Side-chain swaps in an antibody Fv designed against a PemK-like protein

Target, a PemK-like protein from Nostocaceae (possibly a single domain): MGSILWIDGNDVVVAVVTSAKPRTQTDVPLNDWAASGLRVASTVRLSRLNCLEQFLLLAKIGQISELDAKHLKEVWDLYIKPQF

Starting antibody Fv: VH: QVQLVQSGAEVKKPGASVKVSCKASGYTSAFSLVSWVRQAPGQGIEWMGWIAFFLGIPNYAQKVQGRVTMTTDRSTSTAYMDLRSLRSDDTAVYYCARYPLPPSEHSEDEEEMDVWGQGTTVTVSS VL: DVVMTQSPLSLPVTLGQPASISCRSSQSLLDEDGNNLLNWFQQRPGQSPRRLIYKASNRDSGVPDRFSGSGSGTDFTLKISRVEAEDVGFYYCMQDLHTPETFGGGTKVEIK

Backbone model:
């Protein structure tokens, strides 16, 4: 299961979504996981990125809330963005 | 050296609420999890939930869902657990544990031993 | 819920001798990265719990090397190679792969 971070032509970059608790500083727990269509409390692993062709996306389960998108961006800016 | 200091023991009647604090003294990373567990007299350890300290995002055990609220205050490095509608079977020692999150899953050399509070005894009796 | 079953429930040991505690989970604890998310905790009399082992076999900082963990999937073992008086207390396994996090029932280690 993954959360789409951006689209690049026919490809998408996704981050892994897991039901395990955060284990690193780049694991972001979702506040609004239920409203986003997830059945259990879930965490986005920003360290676990995949580039996929869009046709490999089998279903859309829901959408990340505005608040959770803000949290993802904040962690990205603190730990991923400055390292480039 | 990080120490977690919890609020003092409480005696409550059924139906009341209790709020336990868990303050870190010394340096600790804002990127940490705070877990709350409890231990009823003569029994094992029961998980109640965790809260991501920096973002303030909790995950609660289903058994206490709806009766518990976990919060954090970054300015005082304190976590809180508020348990409402107390019942006699909520009588227990409540512990917080704080675990700093490493930058990478592969950083096995980090001094990431979890730190525990001293415990807060909550007694619920009529 | 994942059930964590410990054995024995009581473990009287002689000072200087080895001790072994078993933990079995009702579901596999192997995660997507090949790690077993099984922890061992020690609780000395009158004290807060302390984590000894994480990911089945890694000792936490400051934990003596006489403690070791092993196992995979559903079967795990905590060993104390040479029991010391300070090792008296309760030992718990805990899994944190599956929600909710669950603990074993505990094993009491005491000196006979």
């Amino acid at each position: 299961m993954g959360s789409i971070l951006w689209i690049d032509g026919n490809d998408v970059v996704v981050a892994v979504v897991t039901s395990a608790k955060p284990r690193t500083q780049t694991d972001v727990p979702l506040n609004d996981w239920a409203a986003s269509g997830l059945r259990v409390a879930s965490t986005v692993r920003l360290s676990r990125l995949n580039c996929l062709e869009q046709f490999l996306l089998l279903a859309k389960i829901g959408q990340i809330s505005e608040l959770d998108a803000k949290h993802l961006k904040e962690v990205w800016d603190l730990y991923i963005k400055p390292q480039f | 050296q990080v120490q977690l200091v919890q609020s003092g023991a409480e005696v409550k009647k059924p139906g009341a609420s209790v709020k336990v604090s868990c303050k870190a003294s010394g340096y600790t990373s804002a990127f940490s999890l705070v877990s709350w567990v409890r231990q009823a007299p003569g029994q094992g350890i029961e998980w109640m939930g965790w809260i991501a300290f920096f973002l303030g995002i909790p995950n609660y055990a289903q058994k206490v869902q709806g009766r518990v609220t976990m919060t954090t205050d970054r300015s005082t490095s304190t976590a809180y657990m508020d348990l409402r509608s107390l019942r006699s079977d909520d009588t227990a020692v409540y512990y917080c544990a704080r675990y700093p999150l490493p930058p990478s899953e592969h950083s096995e050399d980090e001094e990431e031993m979890d730190v525990w509070g001293q415990g807060t005894t909550v007694t619920v009796s009529s | 819920d994942v059930v964590m079953t410990q054995s024995p429930l009581s473990l009287p040991v002689t000072l200087g001798q080895p001790a072994s505690i078993s933990c079995r989970s009702s579901q596999s604890l192997l995660d997507e990265d090949g790690n077993n998310l099984l922890n061992w905790f020690q609780q000395r009399p009158g004290q807060s719990p302390r984590r000894l082992i994480y990911k089945a076999s890694n000792r936490d900082s400051g934990v003596p090397d006489r403690f070791s963990g092993s196992g995979s999937g559903t079967d795990f073992t905590l060993k104390i190679s040479r029991v010391e008086a300070e090792d008296v207390g309760f030992y718990y396994c805990m899994q944190d792969l599956h929600t909710p996090e669950t603990f074993g029932g505990g094993t009491k280690v005491e000196i006979k």

The site centres on a target loop running from Lys21 to Gln25. Its Lys21 and Arg23, together with target Arg45 and Arg48, present positive charge to acidic antibody residues, mostly on the light chain. Hydrophobic heavy-chain residues cover target Pro22, Pro29 and a helical stretch from His71 to Tyr79.

The structures and all effects on binding come from a predictive model and its assessment of the interface, not from measurement. Numbering is sequential along each chain, and residues without a heavy-chain or light-chain label belong to the target. Each mutant is compared with the parent, the best design at that point.

Heavy-chain p.Phe31Lys with light-chain p.Asp96Asn is predicted to impair binding. The lysine in CDR-H1 still lies against target Gln25 and Tyr79 but no longer reaches Leu78. The asparagine in CDR-L3 stays beside target Lys21 without the aspartate's salt bridge. Both swaps make the antibody more positive opposite a basic site, which may explain the decline, and neither is kept.

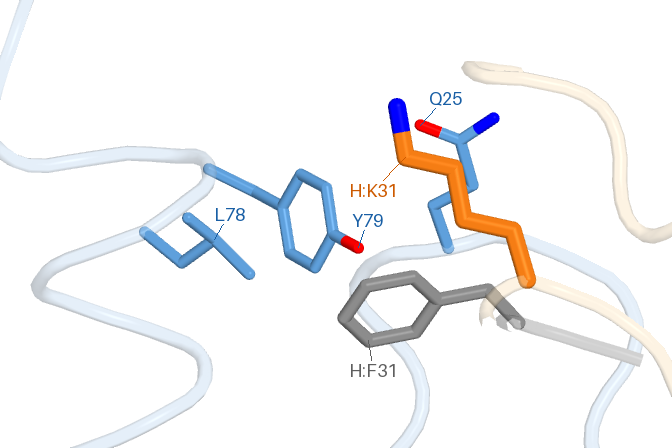
Heavy-chain p.Phe31Lys is shown with the old side chain gray, the new one orange, and target Gln25, Leu78 and Tyr79 blue. Each close-up shows one of several predicted models, with close polar atoms joined by dashes; the text goes by what most predictions agree on, which may be fewer bonds.

With heavy-chain p.Leu101Pro and light-chain p.Glu32Asn, computed binding goes down sharply. In the parent, the CDR-H3 leucine lies along target Pro22 to Gln25 and makes a backbone hydrogen bond to Gln25, while the glutamate pairs with Arg23. Proline restricts the backbone and asparagine removes a charge. Either could matter, but the model cannot place this mutant reliably, and the parent stands.

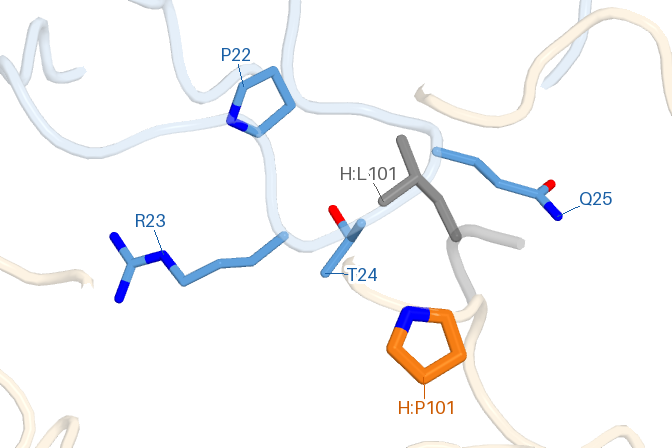
Heavy-chain p.Leu101Pro is laid onto the parent's pose beside target Pro22 to Gln25.

A mutant carrying heavy-chain p.Ala52Ser, p.Leu55Asn and p.Leu101Gly is far less likely to bind, by the model, and is dropped. The first two swaps put polar groups where CDR-H2 meets target Pro29 and His71, and the third deletes the side chain covering the central loop. Loss of hydrophobic contact is a plausible cause, although there is no dependable structure to confirm it.

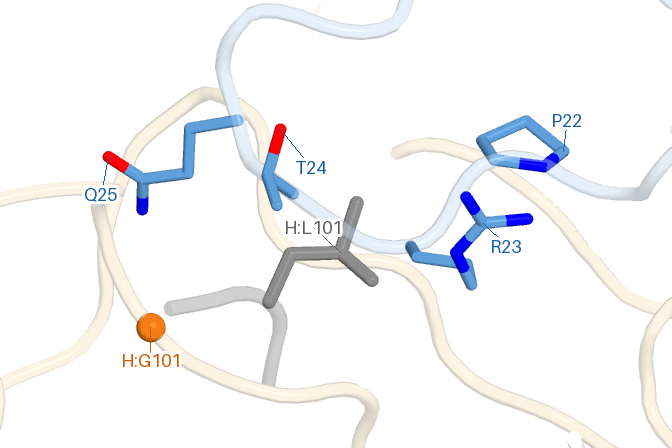
Heavy-chain p.Leu101Gly appears with target Pro22 to Gln25.

Combining heavy-chain p.Leu33Phe and light-chain p.Glu101Gln is expected to give a much weaker binder. The parent's leucine touches target Lys21 and Pro22, and its glutamate forms a salt bridge with that same lysine. A bulkier ring may crowd this spot while glutamine leaves the lysine less well compensated. The mutant's placement is uncertain, and both swaps are discarded.

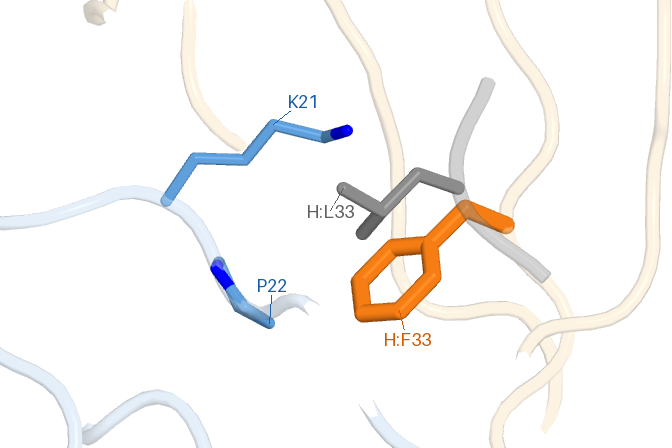
Heavy-chain p.Leu33Phe is drawn beside target Lys21 and Pro22.

With light-chain p.Leu37Tyr, p.His98Gly and p.Thr99Ser, the modelled interaction gets stronger. The CDR-L1 leucine only grazes target Arg23, whereas tyrosine rests against it and adds a hydrogen bond. Light-chain Asp33 trades Arg48 for Arg23, which light-chain Glu32 releases. An aromatic ring with a hydroxyl suits arginine's flat, polar end, and the other new residues make no steady target contact, but the tyrosine's effect is not isolated. All three swaps carry forward.

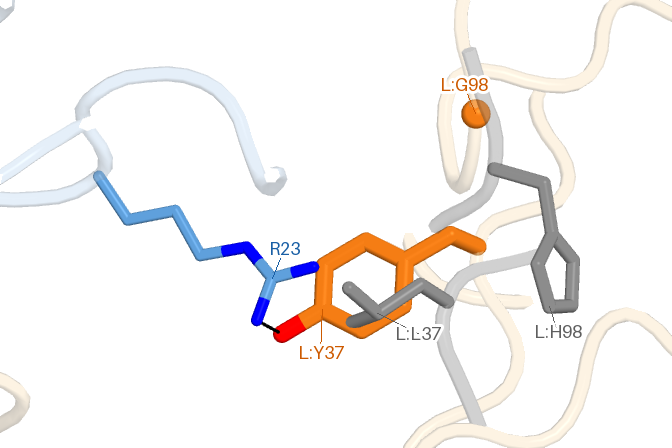
Light-chain p.Leu37Tyr and p.His98Gly are shown with target Arg23.

Heavy-chain p.Phe54Ile, p.Ile57Leu and p.Ser104Asp together are predicted to impair binding severely. The new isoleucine gives up the ring's contacts with target Glu74 and Leu78, and heavy-chain Arg74 loses its salt bridge to target Glu74. The leucine preserves contact with Pro29, Asn31 and His71, and the aspartate, like serine, only brushes Thr24. A loosened hold on the helix may be responsible. The parent is retained.

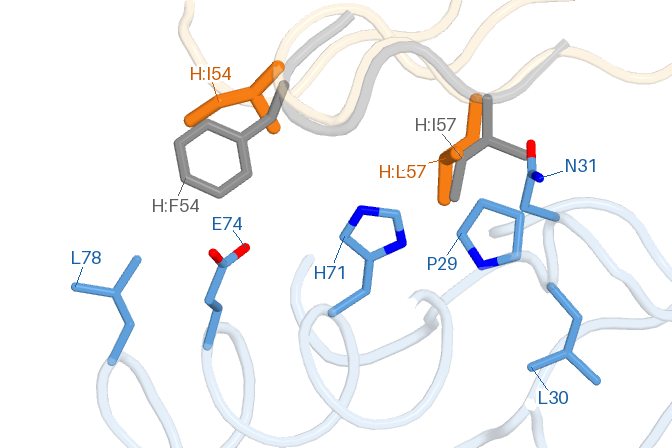
Heavy-chain p.Ile57Leu and p.Phe54Ile appear with target Pro29, Asn31, His71, Glu74 and Leu78.

After heavy-chain p.Phe31Tyr and p.Pro103Leu, computed binding is essentially unchanged. Both positions still touch target Gln25, and tyrosine adds a hydrogen bond to Tyr79. Target Arg23 switches from light-chain Asp31 to light-chain Asp96, while heavy-chain contacts with target Glu74 and Leu78 lapse. Gains and losses may cancel, and the swaps are not adopted.

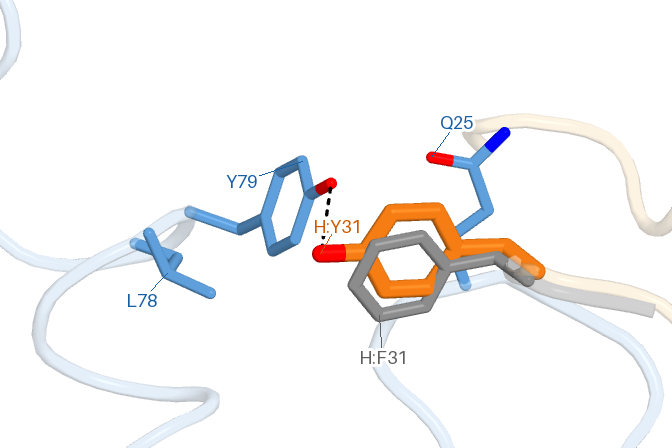
Heavy-chain p.Phe31Tyr is drawn with target Gln25, Leu78 and Tyr79.

The mutant with heavy-chain p.Ile57Val and light-chain p.Leu97Val is expected to be a stronger binder and becomes the parent. The heavy-chain valine keeps target Pro29 and Asn31 but lets go of His71, and the light-chain valine remains marginal to Arg23. Elsewhere, heavy-chain Phe31 reaches Leu78 and light-chain Asp96 gains a backbone hydrogen bond to Arg23, while heavy-chain Phe54 leaves Glu74 and light-chain Asp33 leaves Arg23. Smaller side chains may let their neighbours settle, but the contacts give no clear explanation.

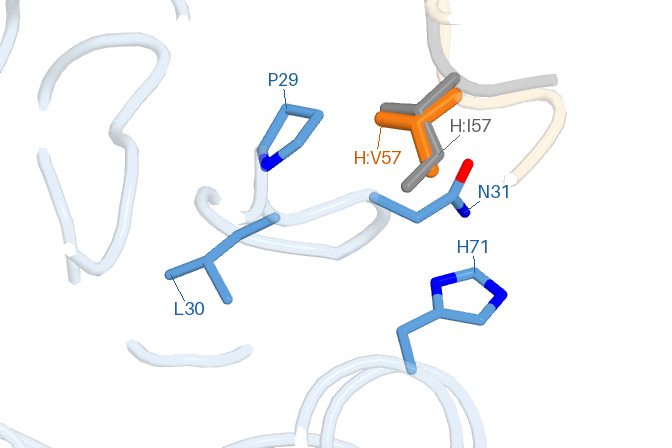
Heavy-chain p.Ile57Val is shown beside target Pro29, Leu30, Asn31 and His71.

Heavy-chain p.Leu101Met and p.Pro103Asn with light-chain p.Glu32Trp make the modelled interaction weaker. Methionine keeps the backbone hydrogen bond to target Gln25 but no longer nestles against that residue, while asparagine touches it as proline does. Tryptophan finds no stable partner where glutamate skims Thr18 and Arg45. A poorer loop fit or the lost negative charge could contribute, and the mutant is set aside.

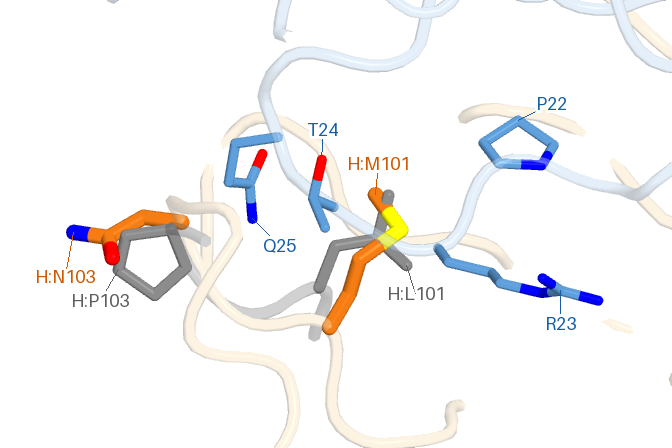
Heavy-chain p.Leu101Met and p.Pro103Asn appear with target Pro22 to Gln25.

With heavy-chain p.Phe54Leu and p.Pro102Gly plus light-chain p.Asp96Leu, computed binding goes down. The light-chain leucine retains the backbone hydrogen bond to target Arg23 but cannot form the salt bridges to Lys21 and Arg23. The heavy-chain leucine hardly reaches Leu78. Glycine preserves the backbone pairing with Gln25, although neighbouring heavy-chain Leu101 loses its own bond there. These losses cannot be ranked, and the parent stays.

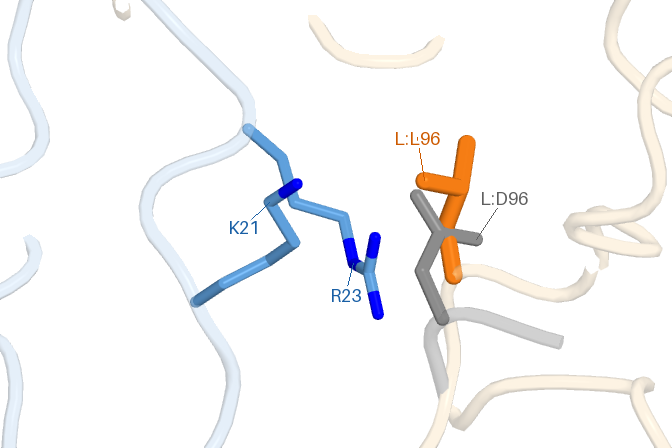
Light-chain p.Asp96Leu is drawn with target Lys21 and Arg23.

Heavy-chain p.Glu105Pro and light-chain p.Glu101Ser leave the antibody less likely to bind, by the model. Proline rests on target Thr24 in place of salt bridges to Arg45 and Arg48, and serine is scarcely in contact with Lys21, the other glutamate's partner. The added packing apparently fails to replace charge pairing, and neither swap is retained.

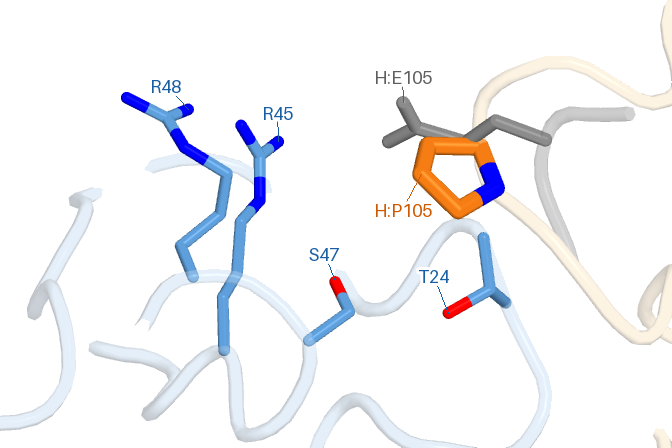
Heavy-chain p.Glu105Pro is shown with target Thr24, Arg45 and Arg48.

The combination of heavy-chain p.Leu101Arg and p.Glu105Tyr with light-chain p.Asp31Trp is predicted to impair binding. Tryptophan spreads over target Thr18, Ala20, Arg23 and Arg45 at the cost of a salt bridge to Arg23. Meanwhile CDR-H3 largely disengages: arginine only grazes the loop that leucine covers, tyrosine forfeits the bridges to Arg45 and Arg48, and heavy-chain Pro102 and Pro103 leave Gln25. Repulsion from the basic loop may contribute. The parent is unchanged.

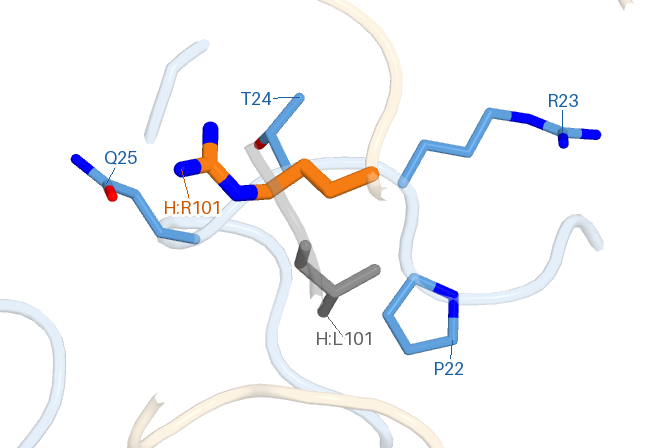
Heavy-chain p.Leu101Arg appears beside target Pro22 to Gln25.

With heavy-chain p.Phe31Asn and p.Asp114Glu, computed binding goes up. Asparagine gives up target Leu78 but stays against Gln25 and Tyr79, and it hydrogen-bonds to the Gln25 backbone. Heavy-chain Glu105 also gains contact with Thr24. A short amide seems well matched to the loop's backbone, although heavy-chain position 114, without steady target contact before or after, could act indirectly. Both swaps pass into the parent.

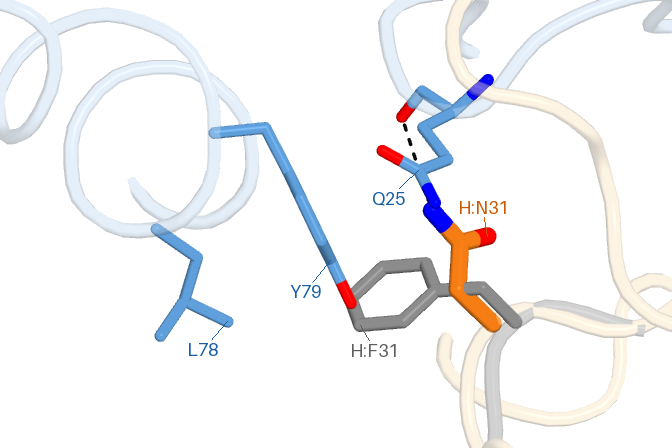
Heavy-chain p.Phe31Asn is drawn with target Gln25, Leu78 and Tyr79.

A mutant bearing heavy-chain p.Leu33Arg and light-chain p.Asp31Ala is expected to be a weaker binder and is not kept. Where leucine rests on target Pro22, arginine hydrogen-bonds to its backbone but brings positive charge close to Lys21. Alanine removes a salt bridge to Arg23, and those from light-chain Asp96 to Arg23 and light-chain Glu32 to Arg45 also vanish. Poorer charge matching probably outweighs the new bond.

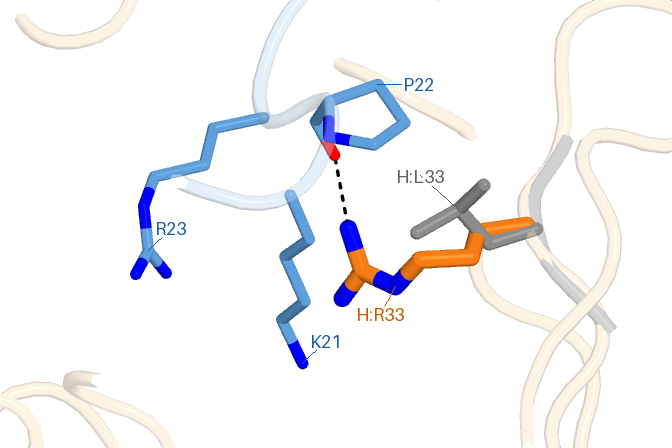
Heavy-chain p.Leu33Arg is shown with target Lys21, Pro22 and Arg23.

Heavy-chain p.Trp50Glu with p.Val57Lys makes the antibody far less likely to bind, by the model. In the parent, tryptophan spans target Lys21, Pro22 and Pro29, and valine adjoins Pro29 and Asn31. Charged side chains presumably cover these nonpolar proline rings poorly, but no trustworthy arrangement of the complex emerges. Both swaps are rejected.

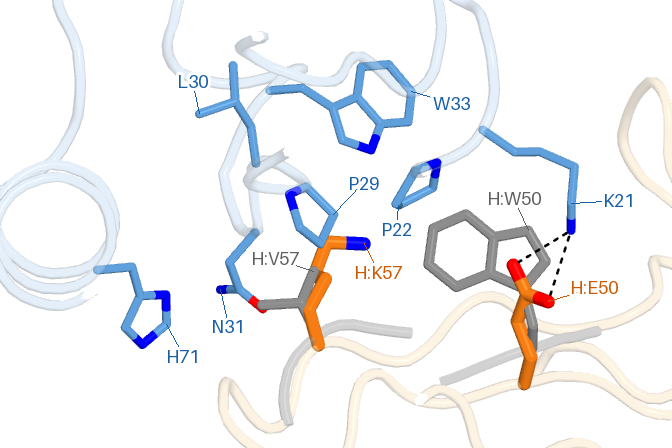
Heavy-chain p.Val57Lys and p.Trp50Glu appear with target Lys21, Pro22, Pro29 and Asn31.

With heavy-chain p.Val57Tyr and p.Ser104Gln, the modelled interaction gets much weaker. Tyrosine keeps valine's contacts and adds packing and a hydrogen bond to target His71, while glutamine remains peripheral to Thr24. However, heavy-chain Asn31 loses Tyr79, heavy-chain Phe54 loses Leu78, and light-chain Asp96 loses its salt bridge to Arg23. The large ring may gain its local bond by displacing the wider interface. The parent stands.

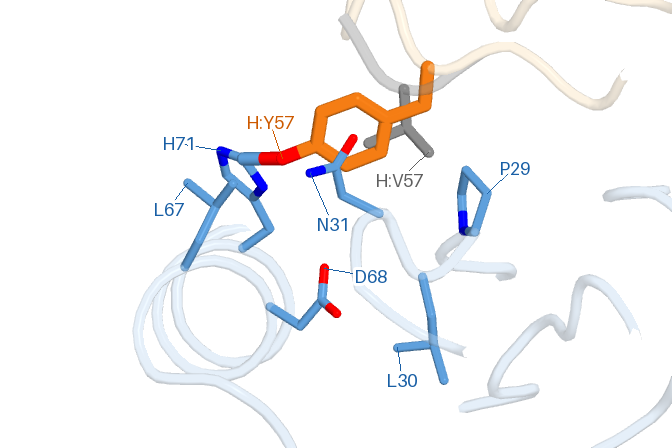
Heavy-chain p.Val57Tyr is drawn beside target Pro29, Asn31 and His71.

The best design overall carries heavy-chain p.Phe31Asn, p.Ile57Val and p.Asp114Glu with light-chain p.Leu37Tyr, p.Leu97Val, p.His98Gly and p.Thr99Ser. Its interface is modelled with confidence, and it is expected to be a much stronger binder than the starting Fv.

Final sequence: VH: QVQLVQSGAEVKKPGASVKVSCKASGYTSANSLVSWVRQAPGQGIEWMGWIAFFLGVPNYAQKVQGRVTMTTDRSTSTAYMDLRSLRSDDTAVYYCARYPLPPSEHSEDEEEMEVWGQGTTVTVSS VL: DVVMTQSPLSLPVTLGQPASISCRSSQSLLDEDGNNYLNWFQQRPGQSPRRLIYKASNRDSGVPDRFSGSGSGTDFTLKISRVEAEDVGFYYCMQDVGSPETFGGGTKVEIK

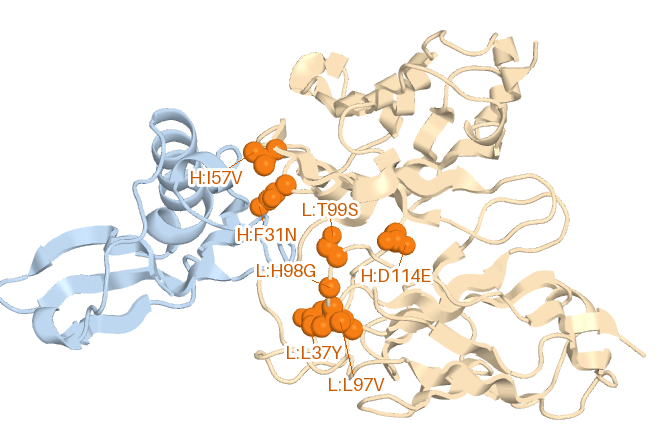
The whole final complex shows the target in pale blue, the antibody in pale orange, and side chains that differ from the start as orange spheres.

The predictions favor an acidic rim around the target's basic residues: light-chain Asp96 and Glu101 for target Lys21, light-chain Asp31 and Asp96 for target Arg23, and light-chain Glu32 and heavy-chain Glu105 for target Arg45. Light-chain Tyr37 adds an aromatic face against Arg23. They also favor hydrophobic cover, with heavy-chain Leu33, Trp50 and Leu101 over the target's prolines and central loop, and heavy-chain Phe54 and Leu55 on its helix. Target Gln25 is best served by hydrogen bonds from heavy-chain Asn31 and the CDR-H3 backbone, and Pro29 by a compact valine at heavy-chain position 57.

Because every mutant combines swaps, these preferences for individual positions are inferences. The predictions argue against neutralizing the acidic rim, bringing positive charge near the basic loop, replacing heavy-chain Leu101 or Trp50, shrinking heavy-chain Phe54, and enlarging heavy-chain positions 33 and 57.